# Designing a minibinder against an ArsR family regulator

An arginine stands out on one helix of this target, a positive charge beside a stretch of leucines and phenylalanines. The target is an ArsR family transcriptional regulator from Alphaproteobacteria, and the binder is a 78-residue minibinder that meets it mainly through its first two helices. Every structure and outcome here comes from computational prediction, and none was measured.

Target sequence: MDKTHALTAFSALSQPTRLDVFRLLLKAGETGMAAGEISDALGVRQNTMSANLSVLHQAGLVRNERQGRSIRYFADLDGTRGLLGFLLEDCCGGNPDLCQPLISKLACAC

Starting binder: SNIFVELFKVILELLPIHGLPGLAKIVAKNLLKLLVELGFIDEDDEGPDENARAARRIREAAETYDTAEDFIKYFENQ

Here is the predicted structure of the unmutated complex.
């Protein structure tokens, strides 16, 4: 993940509702959540939730899947690993390949 | 609670670094650099506002503790 993408992802999470959405989707794991379920859980109106999910999706932190006539949302683990890998870049003297085993374990942090 | 403290806690919980000294400090330093670059805080962070206080707490934790577990405990007690 390059610096520009990392700044976009960090900015997307730097808002209380979007952080709560991301945390909920991490907890939901592979089950995911429909937008209405997220809205009900957080007490947020649907139109506001759609905007927040769009920002998170564009930042690479949320993905969706169509399941019949509904859409389910998930934390995007590839994007999440990318952001966390960017934050750890200095850990291995600026060589991300040395830190990749640590970054790969992030898929189990949920 | 301040949004940047909560974001830092989420990052620490996602990283498989529990018990590993030093890595939480690196994350804290890089997070603070991002906050400055994005304009959420000033470098000296002496202001009374919520974000400046949060930055001082994150910096204090990074100077005092070594593990993600200790960082989380610090923030939960405050």

Each step makes one or two substitutions in the incumbent, the best binder so far, and is judged against it.

Step 1. I11G/N30W is predicted to be damaging. In the starting binder, Ile11 rests against the target's Leu87, and Asn30 hydrogen bonds to that leucine's backbone. The variant has no reliable pose. Glycine removes a hydrophobic side chain and tryptophan replaces a small amide with a large ring, so either could be responsible.

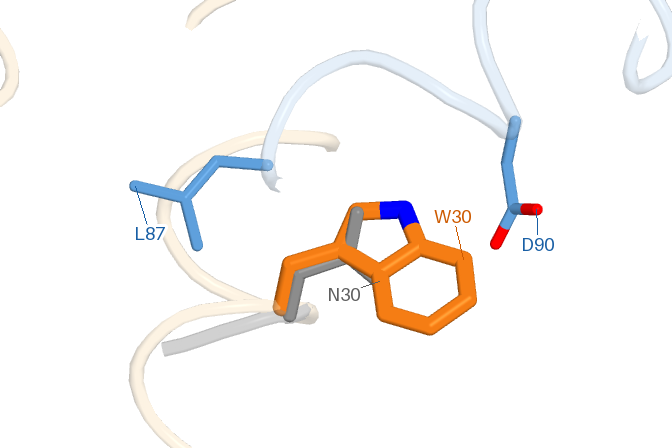
N30W laid onto the earlier pose near target Leu87 and Asp90, with the old side chain gray, the new one orange and target residues blue. Dashes in these pictures mark polar contacts in a single prediction; a bond that most other predictions lack is treated as absent in the text.

Step 2. E37D is predicted to be tolerated, with no real change, so the incumbent stays. The binder's Glu37 forms a salt bridge with the target's Lys3, and aspartate keeps it. The flexible lysine can probably accommodate an acid one carbon shorter.

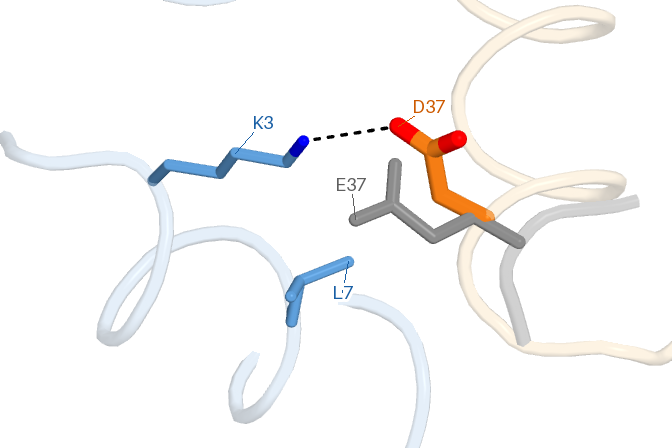
E37D beside target Lys3 and Leu7.

Step 3. L38Q is predicted to be strongly advantageous and is carried forward. Like the leucine before it, this helix 2 glutamine lies against the target's Leu7. Elsewhere, binder Val10 gains target Phe22 and binder Leu14 gains target Thr80, while binder Leu23 leaves target Cys91. A polar tip may suit the edge of the interface, though the local contacts do not explain so large a gain.

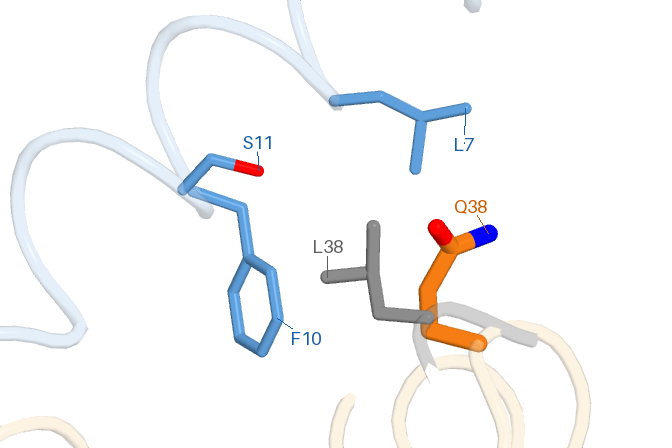
L38Q with target Leu7, Phe10 and Ser11.

Step 4. For I11V, the predicted effect is severely damaging. The binder's Ile11, in helix 1, touches the target's Leu87, and with valine the binder can no longer be placed with confidence. Valine is only one carbon smaller, which suggests that this contact needs the full reach of isoleucine.

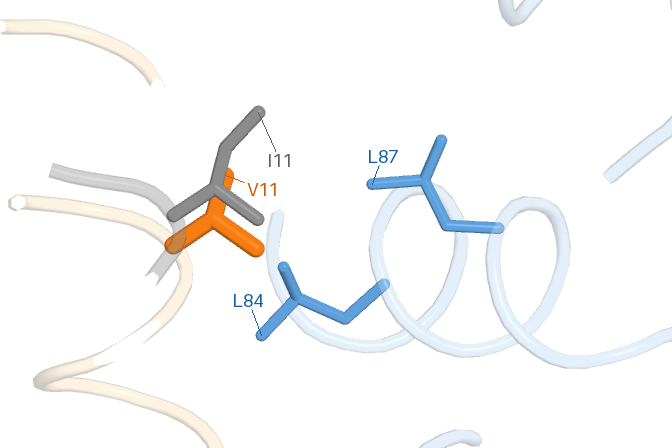
I11V near target Leu84 and Leu87.

Step 5. V10E/Q38V is predicted to be very damaging. The incumbent's Val10 sits among the target's Leu19, Phe22 and Arg23, while its Gln38 meets target Leu7. No dependable pose emerges for the variant. A charge may be unwelcome among those nonpolar groups, or valine may undo the benefit of glutamine, and the pair cannot separate these ideas.

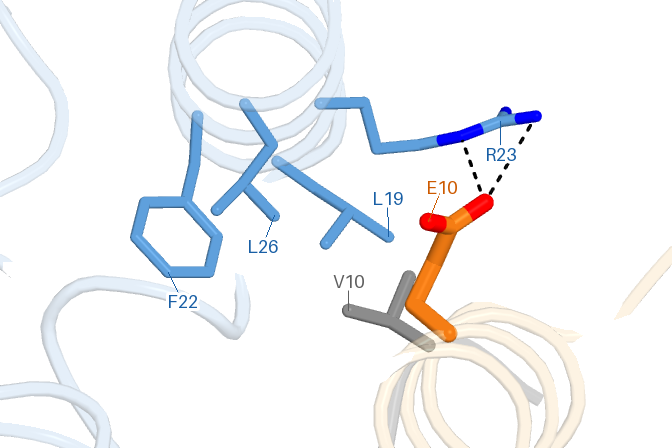
V10E among target Leu19, Phe22, Arg23 and Leu26.

Step 6. E6Q/E37Q comes out as damaging in the prediction. Binder Glu6 has a salt bridge and a backbone hydrogen bond with target Arg23, and binder Glu37 pairs with target Lys3. Afterwards, Gln6 only grazes the target's Leu19, Asp20 and Arg23, and Gln37 hardly reaches the lysine. Losing both charge pairs plausibly outweighs a new contact between binder Phe4 and target Ser14, though each substitution's share is unknown.

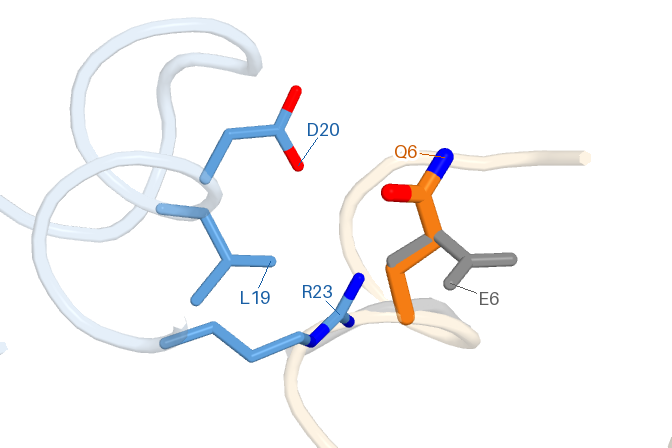
E6Q beside target Leu19, Asp20 and Arg23.

Step 7. I3Y is predicted to be highly damaging. Near the start of helix 1, the binder's Ile3 nestles against the target's Ser14, Gln15, Pro16 and Leu19, where a loop runs into a helix. The tyrosine variant has no trustworthy placement, perhaps because its long, rigid ring does not fit this corner.

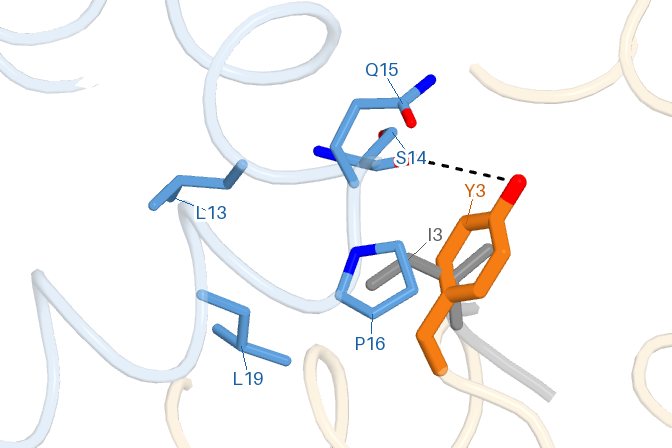
I3Y with target Leu13, Ser14, Gln15, Pro16 and Leu19.

Step 8. The substitution V10A is predicted to be damaging. The binder's valine touches target Leu19, Phe22 and Arg23, whereas alanine retains only the arginine. A lone methyl group seems too small to cover the two hydrophobic residues.

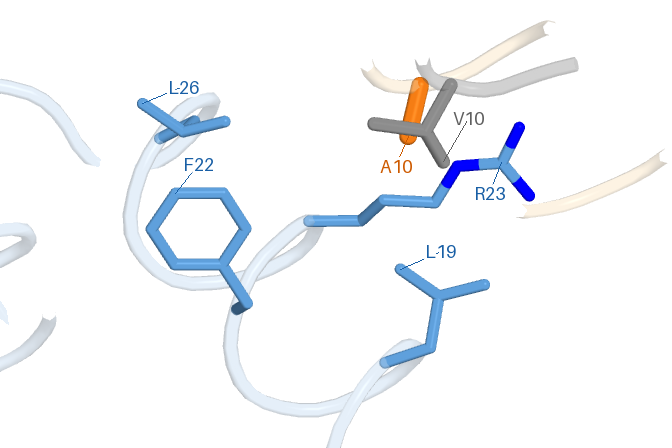
V10A facing target Leu19, Phe22, Arg23 and Leu26.

Step 9. With L14G, the prediction is strongly damaging. Binder Leu14 spans the target's Leu26, Thr80 and Leu84, and the glycine variant finds no convincing pose. Glycine gives up that packing and tends to loosen helices, and both effects may contribute.

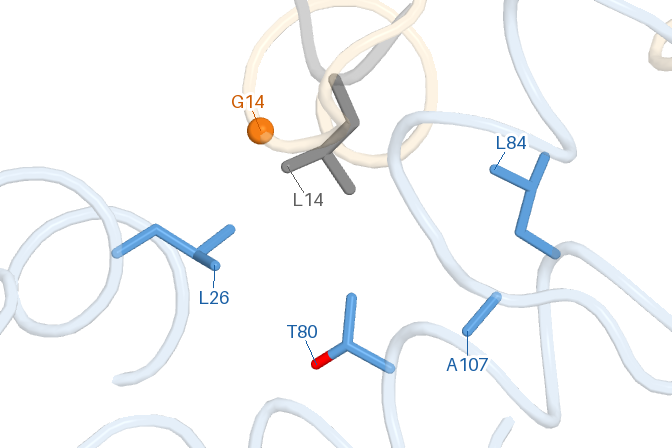
L14G near target Leu26, Thr80, Leu84 and Ala107.

Step 10. L31M is predicted to be tolerated but neutral, and is not kept. Both side chains reach from binder helix 2 to the target's Phe10, although binder Val10 loses touch with target Arg23 in the variant. Methionine appears to be a fair hydrophobic stand-in against the ring.

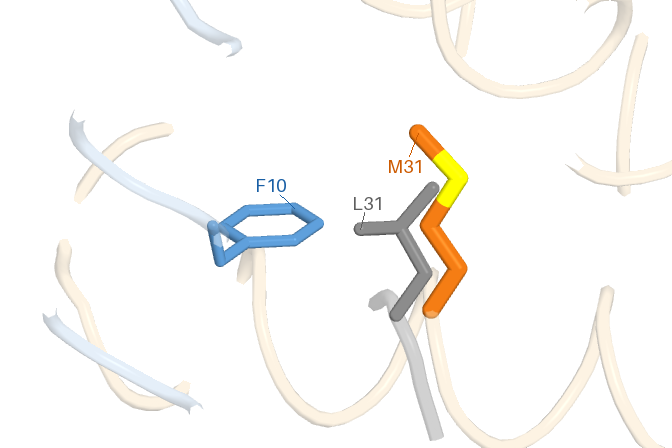
L31M beside target Phe10.

Step 11. Together, L23Q/F40I are predicted to be advantageous, and both join the incumbent. The two positions lie in binder loops. Position 23 trades the target's Leu102 for its Leu88, while position 40 gives up target Phe10 and has no lasting partner.

Contacts along helix 1 change too. Binder Glu13 gains a salt bridge to target Arg23, and binder Leu14 and Leu15 pick up target Phe22 and Leu84, respectively. Binder Ile3 and Leu7 lose target Leu19, and binder Val10 loses target Arg23. The benefit may come from this wider adjustment, and neither substitution can be credited alone.

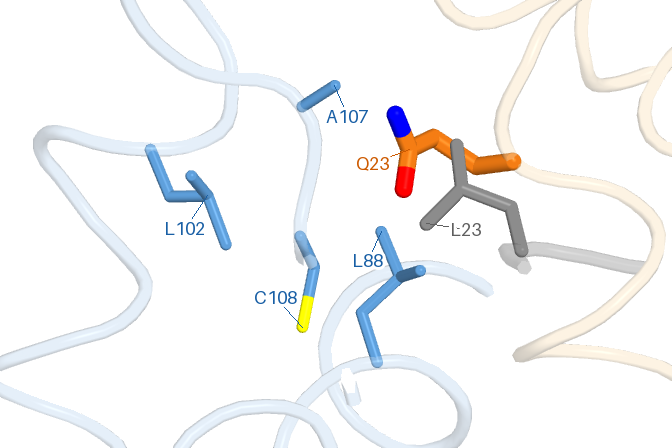
L23Q with target Leu88, Leu102, Ala107 and Cys108.

Step 12. N30L is predicted to be severely damaging. The binder's Asn30, in helix 2, both leans on target Leu87 and hydrogen bonds to its backbone. Leucine is similar in size but its side chain cannot make that bond, a likely reason why the variant lacks a reliable pose.

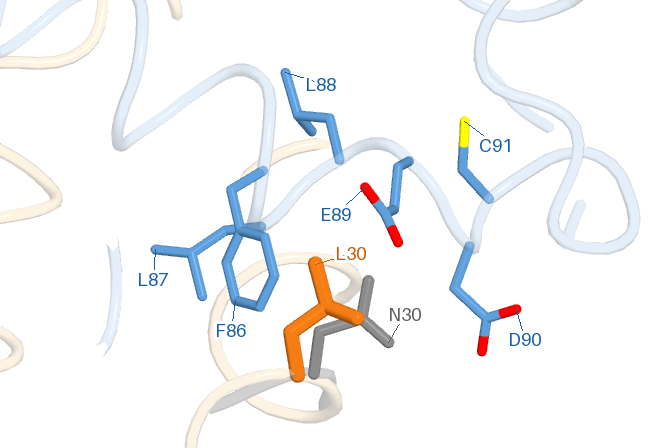
N30L laid onto the earlier pose, alongside target residues Phe86 through Cys91.

Step 13. H18Y/L20V is predicted to be tolerated, about level with the incumbent, which stays. Binder His18 contacts target Leu77, Arg81 and Leu84 and hydrogen bonds to Thr80. Tyrosine keeps these neighbours, adds target Leu106 and bonds to the Leu77 backbone instead. In the binder's loop, Leu20 only brushes target Leu88, whereas Val20 settles against target Leu102.

Binder Ile3 and Leu7 regain target Leu19, and binder Val10 regains target Arg23. However, the binder's Glu13 salt bridge and its Leu15 contact with target Leu84 disappear, so gains and losses may cancel.

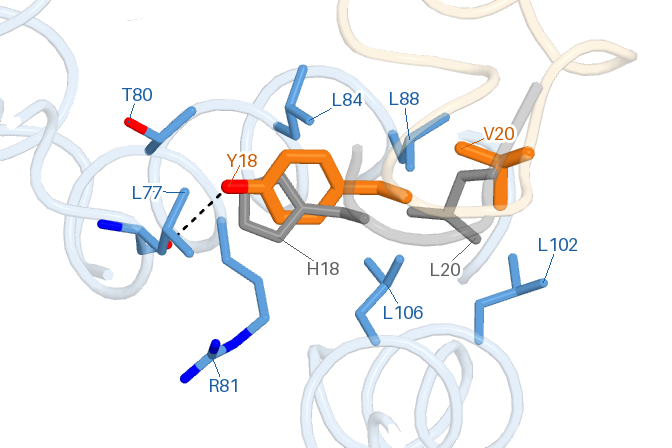
H18Y/L20V with target Leu77, Thr80, Arg81, Leu84, Leu88, Leu102 and Leu106.

Step 14. The pair E13Y/L20V is predicted to be very damaging. It removes the binder's Glu13 charge, which pairs with target Arg23, and shortens binder Leu20, which skims target Leu88. The resulting pose is uncertain. Since L20V is tolerated alongside H18Y, the lost salt bridge is a reasonable suspect, but neither substitution is tested alone.

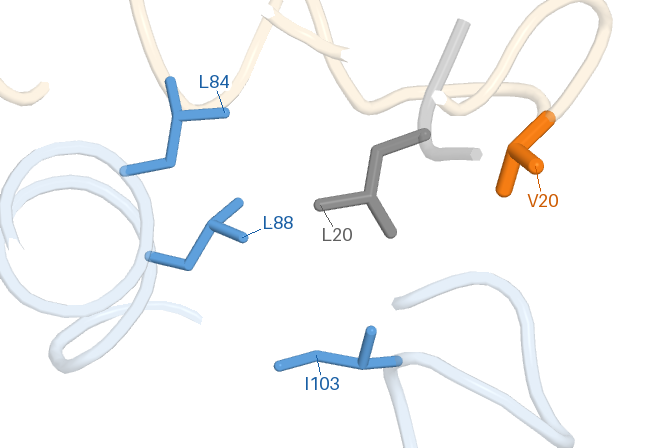
L20V laid onto the earlier pose near target Leu84, Leu88 and Ile103.

Step 15. I11R/L34I has a strongly damaging predicted effect. In the incumbent, Ile11 meets target Leu87, and Leu34 lies across target Leu7 and Phe10. The variant cannot be positioned with any certainty. Arginine would bring charge into a hydrophobic contact, and isoleucine branches closer to the backbone than leucine, so either might spoil the fit.

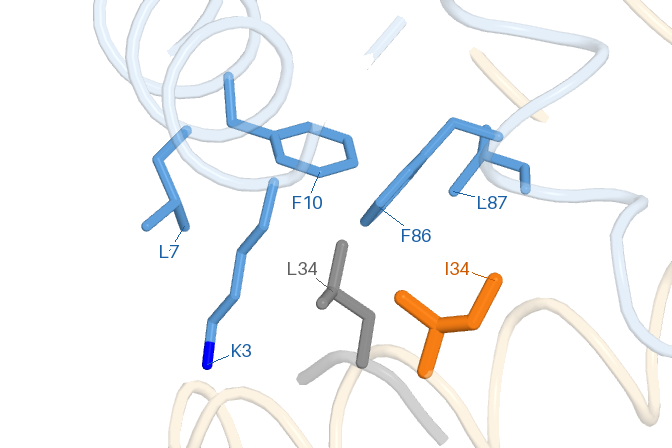
L34I among target Lys3, Leu7, Phe10, Phe86 and Leu87.

Step 16. N30Y is predicted to be highly damaging. The binder loses the amide that bonds to the backbone of target Leu87, and no credible pose remains. Tyrosine can donate a hydrogen bond, but probably from too far out. Along with the leucine and tryptophan variants, this suggests a need for a short polar side chain.

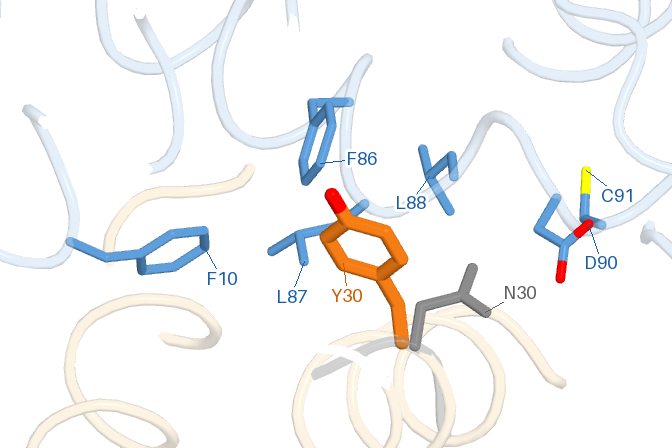
N30Y laid onto the earlier pose near target Phe10, Phe86, Leu87, Leu88, Asp90 and Cys91.

Step 17. F71M is predicted to be advantageous and is kept. Position 71 lies in binder helix 4, where neither residue makes a persistent contact with the target. The contacts do not explain the gain, which might arise from packing within the binder.

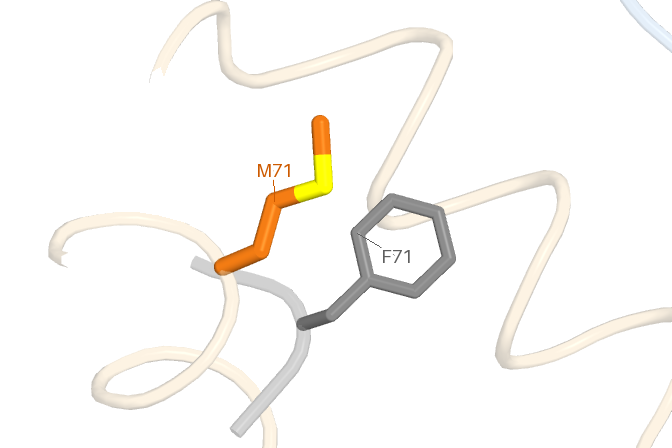
F71M, with no target residue close enough to draw.

The best design of the series carries L23Q/L38Q/F40I/F71M. It is predicted to be far better than the start, and its interface is modelled with confidence.

Final binder: SNIFVELFKVILELLPIHGLPGQAKIVAKNLLKLLVEQGIIDEDDEGPDENARAARRIREAAETYDTAEDMIKYFENQ

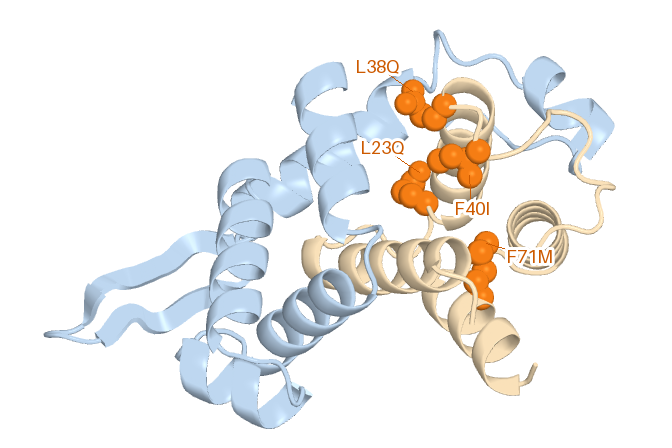
The final complex, with the target pale blue, the binder pale orange and the side chains that differ from the start as orange spheres.

What does this target want from a binder? The predictions favor a closely fitted hydrophobic face on helix 1. Binder Ile3 sits by target Pro16, Leu7 by target Phe10, Val10 by target Leu19 and Phe22, Ile11 by target Leu87, and Leu14 by target Leu26 and Leu84. On helix 2, binder Leu31 and Leu34 also cover target Phe10, and methionine is acceptable at position 31.

Around that core, the predictions favor well-placed polar groups: Asn30 for the backbone of target Leu87, acids at binder positions 6 and 13 for target Arg23, and either acid at 37 for target Lys3. The evidence for needing those charges comes from paired substitutions. Glutamine is preferred to leucine at binder position 38, Gln23 and Ile40 help as a pair, and Met71 helps from outside the interface. The changes to avoid, as modelled, are shrinking binder positions 10, 11 or 14, putting a large ring at 3, replacing Asn30 with something hydrophobic or bulky, and probably placing charge in the hydrophobic face.